Side-chain replacements in a minibinder against an ImmA/IrrE family metallo-endopeptidase from Leptotrichia

The target is an ImmA/IrrE family metallo-endopeptidase from Leptotrichia, and the chain used may be one domain of it: MDKIKILGQTYNIIEKDMKNEEVIFGEIEYLTNTIIINKKMQEEKKKITLLHEVLHAIFSQLRLDEKINESENLISSLAESLYMFLNENKNFISF
The binder is an 87-residue minibinder, and the starting design served as the initial baseline: MSERDERRRRRRERERHRFTEEDHRRSGERMRERLREVFQSPEVQEKMARIRRRVARSGLDPMEALAELLADREFLEAYLREAPEFL

Here is the predicted structure of the unmutated complex.
């Protein structure tokens, strides 16, 4: 997957060697609508990271309550929980 | 924290945001058992079933359907009602 449509906007998805920082899983660049995934990660971590950055994109577009928009705990928990559900129920929605 | 500092912080987040190993570890360790319980909630299950039906009936791109689910305020509220500690 190299593109995704989020609430009417198209984001580019690229995998990139994240030089000098082994601890960075991914990032989102809002000015270019680009989601960057660390190329060296295991496939499961790439999928969780993709969901995580998609949530950031969604929250930035919706402009929810600031408490919600800025909650990394909420975003991480949603990304992980959704991944676990989809991984355990593969006939539900695949990505 | 002043309004100017808050605006600068929001601008930086709008330009770029990084997800790190520490972010992932903190959430994952806290969440495992709760994640299964939250997604068993009837409210959460109802929203999931709606998105599944849209994908099945319309051929909507699966990832676009997930984005619509995650953008649904009622879904987010149901999730946080079940697990307020994740906020």
């Amino acid at each position: 997957m190299d593109k995704i449509k989020i609430l009417g906007q198209t984001y580019n998805i690229i995998e990139k060697d994240m030089k000098n920082e082994e601890v960075i899983f991914g990032e989102i660049e809002y000015l270019t609508n680009t989601i960057i995934i660390n190329k060296k990660m295991q496939e499961e971590k790439k999928k969780i990271t993709l969901l995580h950055e998609v949530l950031h994109a969604i929250f930035s577009q919706l402009r929810l309550d600031e408490k919600i928009n800025e909650s990394e705990n909420l975003i991480s928990s949603l990304a992980e929980s959704l991944y676990m559900f989809l991984n355990e129920n593969k006939n539900f929605i695949s990505f | 924290m002043s309004e100017r500092d808050e605006r600068r912080r929001r601008r930086r987040e709008r330009e770029r945001h990084r997800f790190t190993e520490e972010d992932h570890r903190r959430s994952g360790e806290r969440m495992r058992e709760r994640l299964r319980e939250v997604f068993q909630s009837p409210e959460v299950q109802e929203k999931m079933a709606r998105i599944r039906r849209r994908v099945a009936r319309s051929g909507l791109d699966p990832m676009e359907a997930l984005a619509e689910l995650l953008a649904d305020r009622e879904f987010l509220e149901a999730y946080l009602r079940e697990a307020p500690e994740f906020l």
Every structure and every binding effect reported here was computed, not measured, and would need to be confirmed by experiment.

One candidate combined E15D and R18K near the end of helix 1 with L66R and A71N in helix 4. Predicted binding was greatly reduced, and the baseline was kept. In the baseline, the binder's Glu15 lay loosely beside target Ile28, Glu29, Tyr30 and Leu31, while Arg18, in the loop after helix 1, formed salt bridges with target Glu21 and Glu27. Leu66 packed among target Leu82, Leu86, Ile93 and Phe95, and Ala71 rested on target Leu7. The candidate's complex was not predicted reliably enough for any new contacts to be read. Arg66 would bring a charge to a largely hydrophobic patch, which may have contributed, but the four replacements cannot be separated.

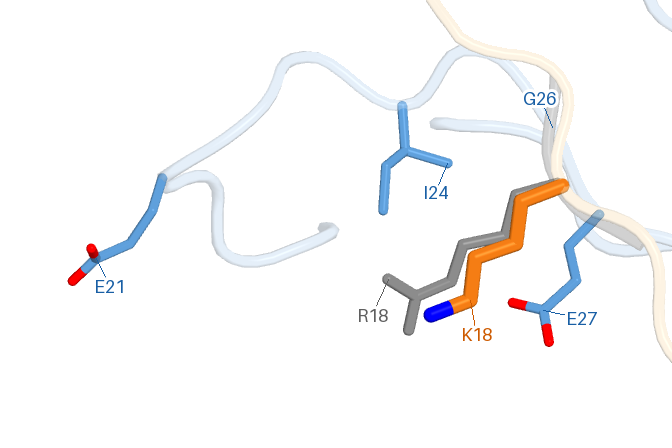
Close-up of R18K, with the old side chain in gray, the new one in orange and target residues Glu21, Ile24, Gly26 and Glu27 in blue. In every panel, a dashed line is a polar contact in that particular model; only those that persist from model to model count as bonds in the text.

The next candidate carried E6D and E15S in helix 1, H17F in the following loop and Q45N in helix 3. Predicted binding was reduced, so none of these was carried forward. Glu6 had sat near target Glu66, a like charge, and Asp6 made no steady contact. His17 had paired backbone to backbone with target Ile28 and had both hydrogen-bonded to and packed against target His56; Phe17 packed on target His52 instead. Ser15 kept only a loose approach to target Ile28, and position 45 moved from the edge of target Phe85 to that of Phe92. The binder's Glu21 also lost its backbone pairing with target Val23. Polar contacts were lost around the loop, but the contacts do not show which replacement mattered.

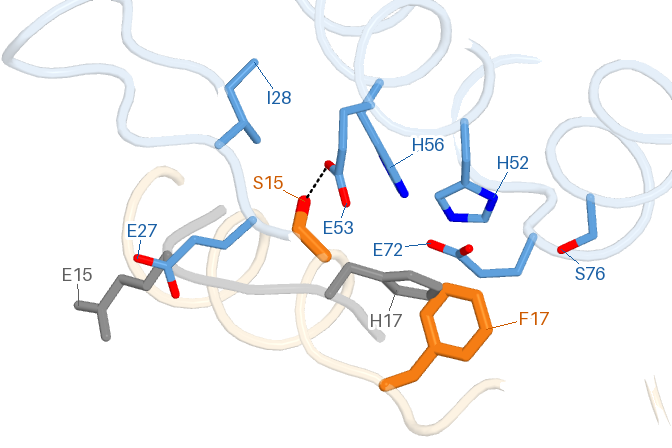
Close-up of H17F and E15S, with the old binder laid onto the new pose and target residues Glu27, Ile28, His52, Glu53, His56, Glu72 and Ser76 shown.

T20I, in the loop after helix 1, was then tried with R32V in helix 2. Predicted binding was essentially unchanged, and the baseline stayed as it was. Thr20 had only grazed target Val23, Ile24 and Phe25, and Ile20 did little more. Arg32 had approached target Met84 loosely, whereas Val32 packed on target Ser81, Met84 and Phe85. The pose shifted, however, and the binder's His17 and His24 lost their hydrogen bonds to target His56 and Glu80. The new hydrophobic contact may have been offset by these polar losses.

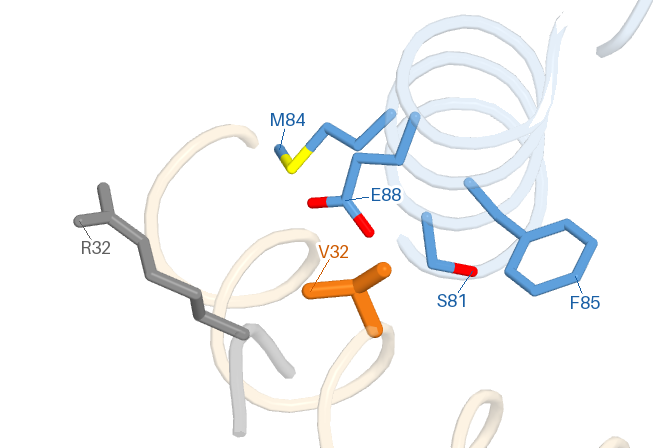
Close-up of R32V, with the old binder laid onto the new pose and target residues Ser81, Met84, Phe85 and Glu88 shown.

P62L, in helix 4, was tested alone. It reduced predicted binding and was not adopted. Pro62 had lain lightly against target Ile93 and Ser94, while Leu62 packed on target Leu86 and Ile93. Elsewhere, the binder's Arg32 gained a salt bridge with target Glu80, and the side chain of Arg52 gained a hydrogen bond to the backbone of target Phe92. Against that, Met31 lost its packing on target Ser77 and Glu80, and Met63 lost target Phe95. The larger side chain made more contact at its own position, so the local contacts do not explain the decline.

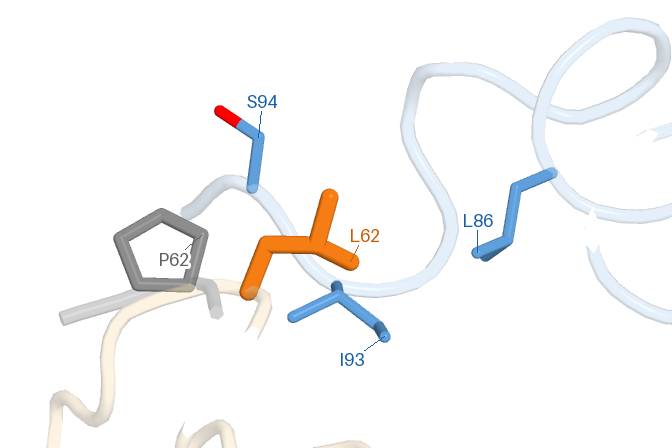
Close-up of P62L, with target residues Leu86, Ile93 and Ser94 shown.

A further candidate joined H17K and E21L in the loop after helix 1 with I51V in helix 3 and A71G in helix 4. Predicted binding was about the same, and the baseline was retained. Lys17 kept the backbone pairing with target Ile28 and the packing on His56, but not the side-chain hydrogen bond to His56. Leu21 preserved everything Glu21 had done: backbone pairing with target Val23 and packing on Val23 and Phe25. Val51 lost a loose approach to target Ile93, and Gly71 gave up the packing of Ala71 on target Leu7. At position 21, a contact made partly through the backbone may explain why the side chain could change without losing it.

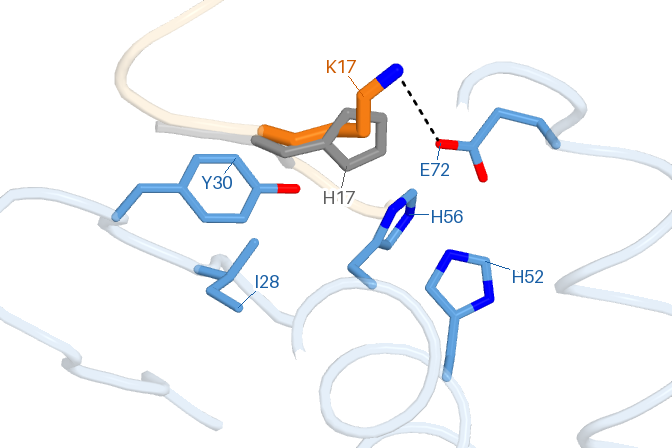
Close-up of H17K, with target residues Ile28, Tyr30, His52, His56 and Glu72 shown.

E6Q and R10E in helix 1 were combined with R52S in helix 3 and L87N at the C-terminal end. The result was reduced predicted binding, and the candidate was set aside. Arg10 had formed a salt bridge with target Glu66, which Glu10 could not replace; neither Gln6 nor Glu10 made a steady contact. Ser52 kept the packing of Arg52 on target Phe92 and added side-chain hydrogen bonds to the backbone of Asn91 and Phe92. Leu87 had packed on target Lys67 and Ile68, and Asn87 lost both. Reversing the charge opposite Glu66 and losing a hydrophobic contact at position 87 are both plausible contributors, though the set does not isolate either.

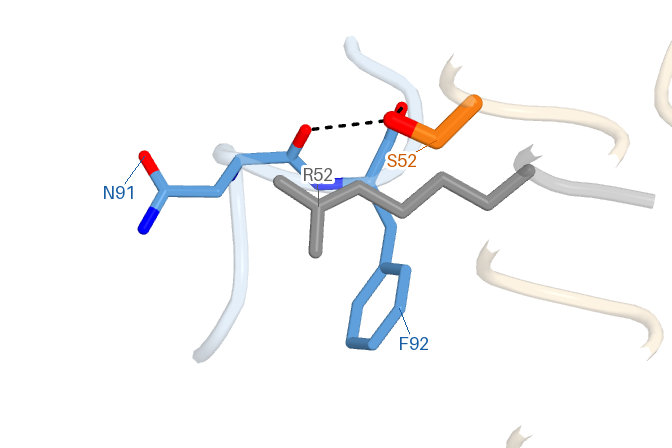
Close-up of R52S, with target residues Asn91 and Phe92 shown.

F19Y, in the loop after helix 1, was paired with R36L in helix 2. Predicted binding was reduced, leaving the baseline in place. Tyr19 retained the backbone pairing of Phe19 with target Phe25 and Gly26 and its packing on Phe25, Thr49 and His52, and it added contact with Ser76. Leu36 still packed on target Met84 and now reached Phe85, but the salt bridge between Arg36 and target Glu88 was gone. The binder's Leu35 also lost its contacts with target Glu80 and Met84. Loss of the opposite charge facing Glu88 may have contributed, although the two replacements were not tested apart here.

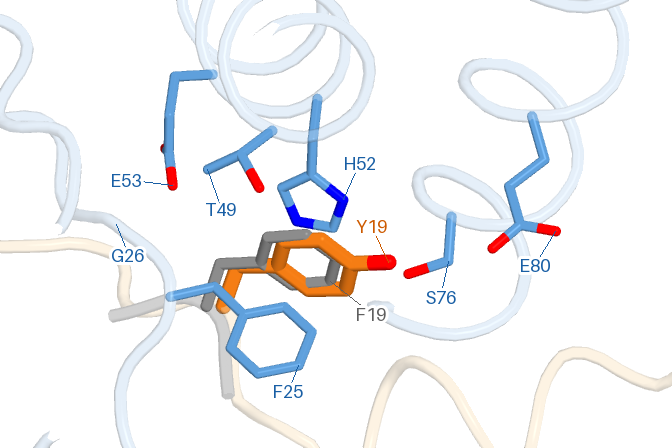
Close-up of F19Y, with target residues Phe25, Gly26, Thr49, His52, Glu53, Ser76 and Glu80 shown.

E21D, in the loop after helix 1, was next combined with E64L in helix 4. Predicted binding was greatly reduced, and neither replacement was kept. Glu21 had paired with the backbone of target Val23 and packed on Val23 and Phe25, while Glu64 had packed on target Lys5. The candidate's complex was too uncertain to say what Asp21 or Leu64 touched. Leu64 removes a negative charge beside the positively charged Lys5, a possible factor that this pair of replacements cannot isolate.

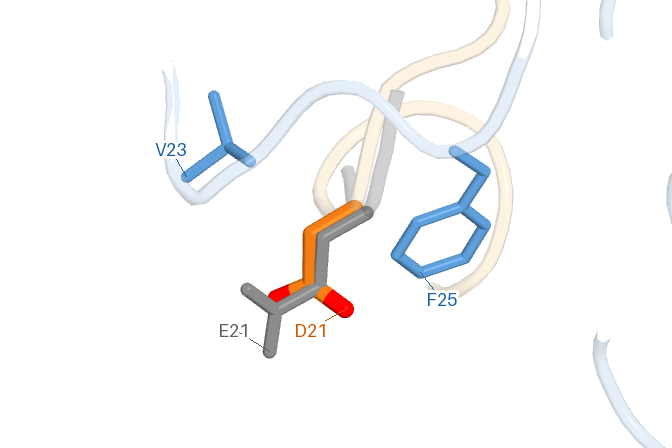
Close-up of E21D, with target residues Val23 and Phe25 shown.

The following candidate changed both ends of the turn leaving helix 1, with E15I in the helix and R18Y in the loop. Predicted binding was improved, and this candidate became the new baseline. Ile15 stayed loosely beside target Ile28 and Tyr30. Tyr18 kept the packing of Arg18 on target Ile24 and Glu27 but gave up its salt bridges with Glu21 and Glu27. Nearby, the binder's His17 gained contact with target Glu70, Phe19 with Ser76 and Thr20 with Val23. Taking the negative charge of Glu15 away from target Glu29 may have helped, but the contribution of each replacement remains unresolved.

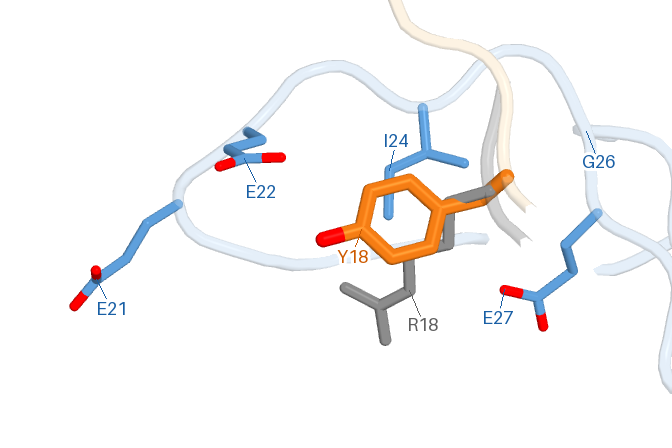
Close-up of R18Y, with target residues Glu21, Glu22, Ile24, Gly26 and Glu27 shown.

With that baseline, Y18H was tested on its own. Predicted binding was effectively unchanged, and Tyr18 was retained. The tyrosine had packed on target Ile24 and Glu27, whereas His18 had no steady contact with the target. The neighboring His17 and Thr20 also lost their packing, on Glu70 and on Val23 and Ile24 respectively. The small effect suggests that these contacts at the loop contributed little to the prediction.

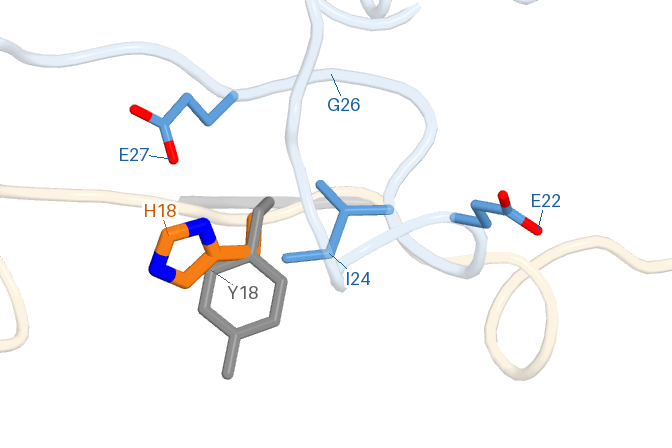
Close-up of Y18H, with target residues Glu22, Ile24, Gly26 and Glu27 shown.

R12Q in helix 1 and Y18F in the loop were then introduced together. Predicted binding was greatly reduced, and the baseline was unchanged. Arg12 had been close to target Arg63, a like charge, and Gln12 instead packed on target Val23 and Ile24. Phe18 left Ile24 and Glu27 for target Ser76 and Glu80 as the whole pose shifted. In the process, the binder's Arg16 lost its salt bridges with target Glu27 and Glu29. Those lost charge pairs may have outweighed the new packing, but the cause cannot be assigned to either replacement.

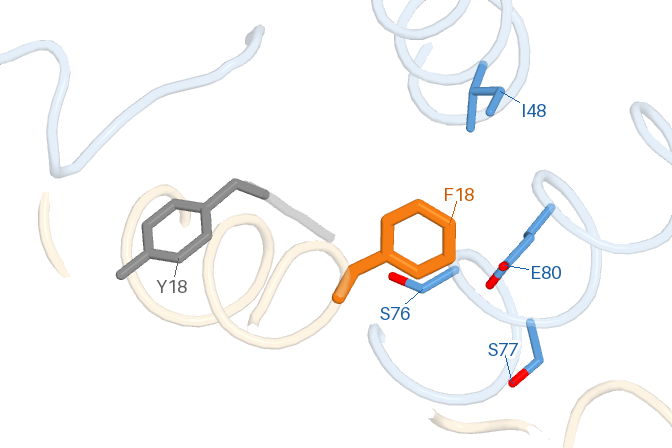
Close-up of Y18F, with the old binder laid onto the new pose and target residues Ile48, Ser76, Ser77 and Glu80 shown.

E64F, in helix 4, was examined as a single replacement. Predicted binding was greatly reduced, and Glu64 was kept. In the baseline, Glu64 packed on target Ile4 and Lys5, and its side chain hydrogen-bonded to the backbone of Lys5. No dependable arrangement was predicted for the candidate, so the contacts of Phe64 are unknown. Phenylalanine offers neither the negative charge nor the hydrogen-bonding side chain of glutamate, which is a likely part of the explanation.

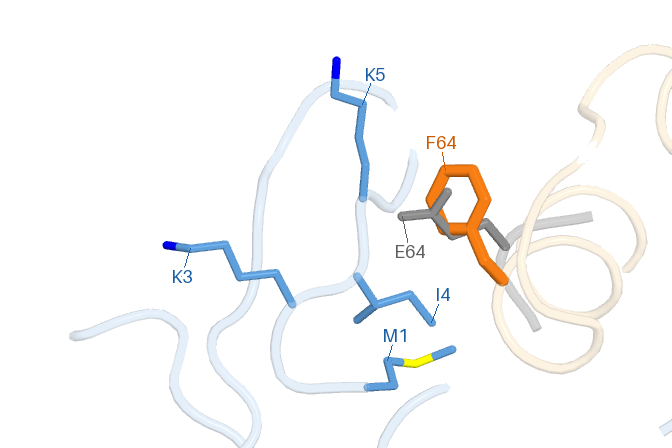
Close-up of E64F, with target residues Met1, Lys3, Ile4 and Lys5 shown.

R8Y in helix 1 was combined with A83R in the loop near the C-terminus. This greatly reduced predicted binding, and the candidate was not carried forward. Position 8 had no steady target contact before or after the change. Ala83 had packed on target Leu74, and Arg83 lost that contact. Farther away, the binder's Arg16 lost its salt bridge with target Glu29, while Leu66 gained packing on Leu82 and Ile93. A long, charged side chain may suit the place beside Leu74 poorly, though R8Y cannot be excluded as a contributor.

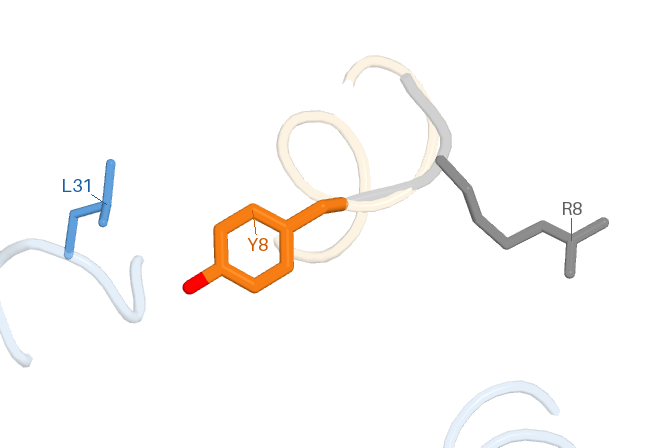
Close-up of R8Y, with the old binder laid onto the new pose and target residue Leu31 shown.

I15L, in helix 1, was a single replacement between two hydrophobic side chains of similar size. Predicted binding was reduced, so Ile15 remained in the baseline. Both residues lay loosely beside target Ile28 and Tyr30. Away from the site, the binder's His17, Thr20 and Met31 lost packing on target Glu70, Ile24 and Leu78, while Ala67 and Leu70 gained contacts with Ile58 and Leu55. The contacts at position 15 give no clear reason for the difference.

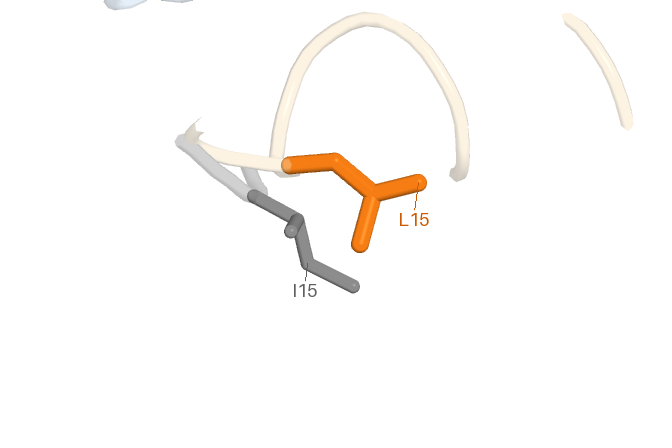
Close-up of I15L, with no target residue close enough to be drawn.

Four replacements came together in the next candidate: R8E in helix 1, D23N in the loop, R32S in helix 2 and M63F in helix 4. Predicted binding was reduced, and the baseline was preserved. Position 8 again made no steady contact. Asp23 had packed close to target Glu72, another negative charge, and Asn23 made no steady contact there. Ser32 kept the packing of Arg32 on target Ser81 and Met84. Phe63 held the contacts of Met63 with target Ile4, Leu50, Val54 and Phe95 and added Met1. The pose shifted, and packing by the binder's His17, Phe19 and Thr20 was lost. These changes do not identify a cause.

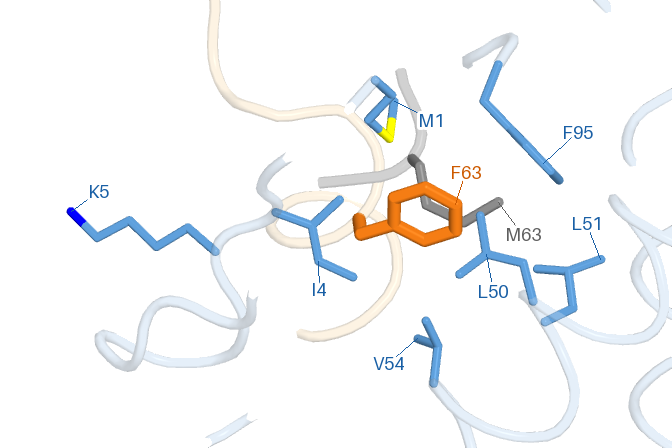
Close-up of M63F, with target residues Met1, Ile4, Lys5, Leu50, Leu51, Val54 and Phe95 shown.

M63L placed a different hydrophobic side chain at the same helix 4 position, this time alone. Predicted binding was improved, and Leu63 entered the new baseline. It kept the packing of Met63 on target Ile4, Leu50 and Phe95, gained Met1 and gave up Val54. The backbone of the binder's Arg32 also gained a hydrogen bond to target Ser81, although some loop contacts disappeared. A branched aliphatic side chain appears to suit this hydrophobic pocket, but the modest change in contacts does not fully explain the gain.

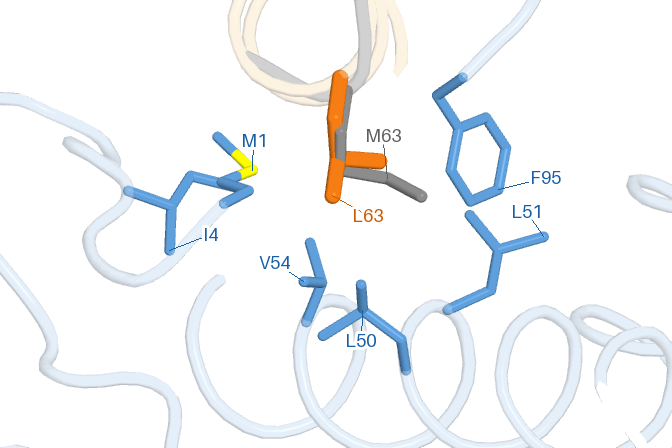
Close-up of M63L, with target residues Met1, Ile4, Leu50, Leu51, Val54 and Phe95 shown.

H17R, in the loop after helix 1, was joined by L35F in helix 2. Predicted binding was reduced, and the baseline was kept. His17 had no steady contact in this baseline, while Arg17 paired through its backbone with target Ile28, packed on His56, Glu70 and Glu72, and formed a salt bridge with Glu72. Leu35 had packed on target Ser81 and Leu82; Phe35 turned to Leu74, Ser77 and Leu78. The binder's Met31 lost packing on target Leu78, and Arg32 lost Ser81 and Met84. The added contacts at both changed positions leave the decline unexplained.

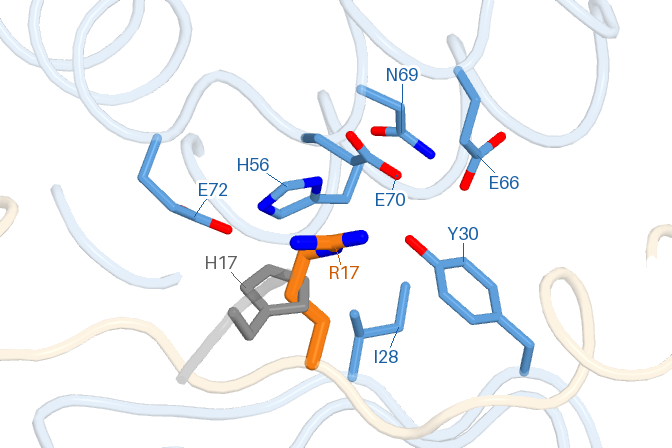
Close-up of H17R, with the old binder laid onto the new pose and target residues Ile28, Tyr30, His56, Glu66, Asn69, Glu70 and Glu72 shown.

The last candidate combined F19Y in the loop, M31L and L35F in helix 2, and A67V in helix 4. Predicted binding was greatly improved, and all four replacements were accepted. Phe19 had no steady contact beforehand, while Tyr19 packed on target Glu80. Leu31 lost the packing of Met31 on target Ser77, Leu78 and Ser81. Phe35 exchanged the contacts of Leu35 with Ser81 and Leu82 for a broader set: Ser77, Glu80, Ser81 and Met84. Val67 packed on target Ile6, where Ala67 had only brushed Val54 and Ile58. The pose shifted, and the binder's Arg36 gained packing on target Met84 and Glu88. Larger side chains at positions 35 and 67 may have filled the interface better, but the gain belongs to the combination.

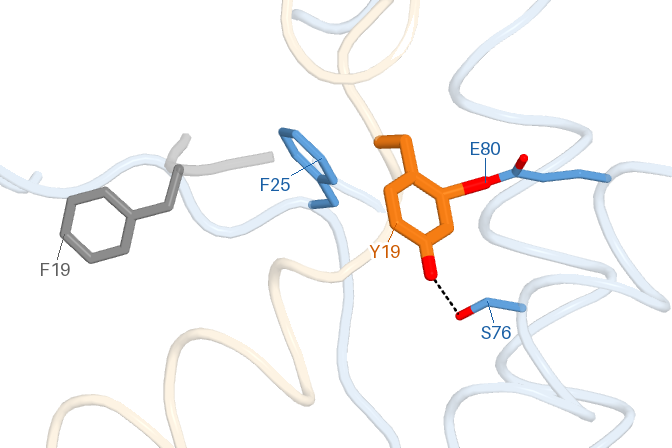
Close-up of F19Y, with the old binder laid onto the new pose and target residues Phe25, Ser76 and Glu80 shown.

This candidate was the best overall, with predicted binding greatly improved over the starting design. It carries E15I, R18Y, F19Y, M31L, L35F, M63L and A67V: MSERDERRRRRRERIRHYYTEEDHRRSGERLRERFREVFQSPEVQEKMARIRRRVARSGLDPLEALVELLADREFLEAYLREAPEFL

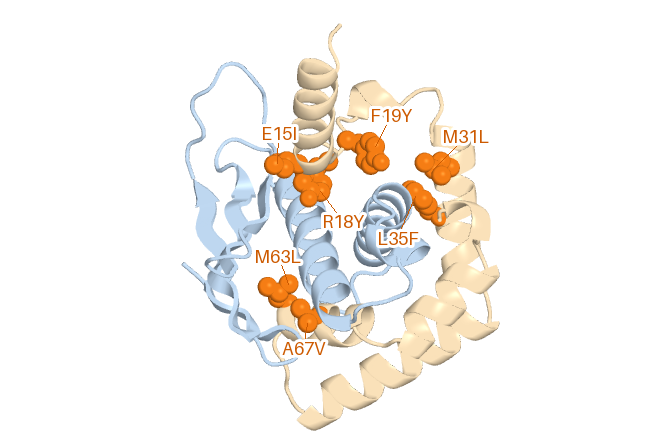
The whole final complex, with the target in pale blue, the binder in pale orange and the side chains that differ from the start as orange spheres.

The predictions favor a binder that covers this target's hydrophobic surface with well-fitted side chains and places a few charges at its edges. In helix 4 of the final design, Leu63 packs on target Ile4 and Leu50, Leu66 on Leu82, Leu86 and Phe95, Val67 on Ile6, and Leu70 on Leu55, Leu78 and Leu82. Position 63 is the best tested of these: leucine improved on methionine by itself, whereas phenylalanine appeared only in a weaker group as judged by prediction. In helix 2, Phe35 and Phe39 cover target Ser81 and its neighbors, but Phe35 accompanied both a reduced and a greatly improved prediction, so its value seems to depend on the surrounding residues. Tyr79, Leu80 and Leu87 extend the contact to target Leu74.

Charge and polarity matter around that surface. Glutamate is favored at position 64, near target Lys5, since replacing it with phenylalanine alone was greatly unfavorable. Arginine at position 36 pairs with target Glu88, and its replacement by leucine accompanied a reduced prediction, though not in isolation. At position 52, arginine packs on target Phe92 and hydrogen-bonds to the backbone of Asn91 in the final design. In the loop, position 18 tolerated exchange of tyrosine for histidine, so its particular side chain seems less critical.

The predictions advise against leucine at position 62 and against leucine in place of isoleucine at position 15, even though the contacts explain neither result. Arginine at positions 66 or 83, and glutamate at position 10 facing target Glu66, also look unpromising, but each was tested only alongside other replacements. Finally, added contacts alone are a poor guide: several candidates gained them and still had reduced predicted binding.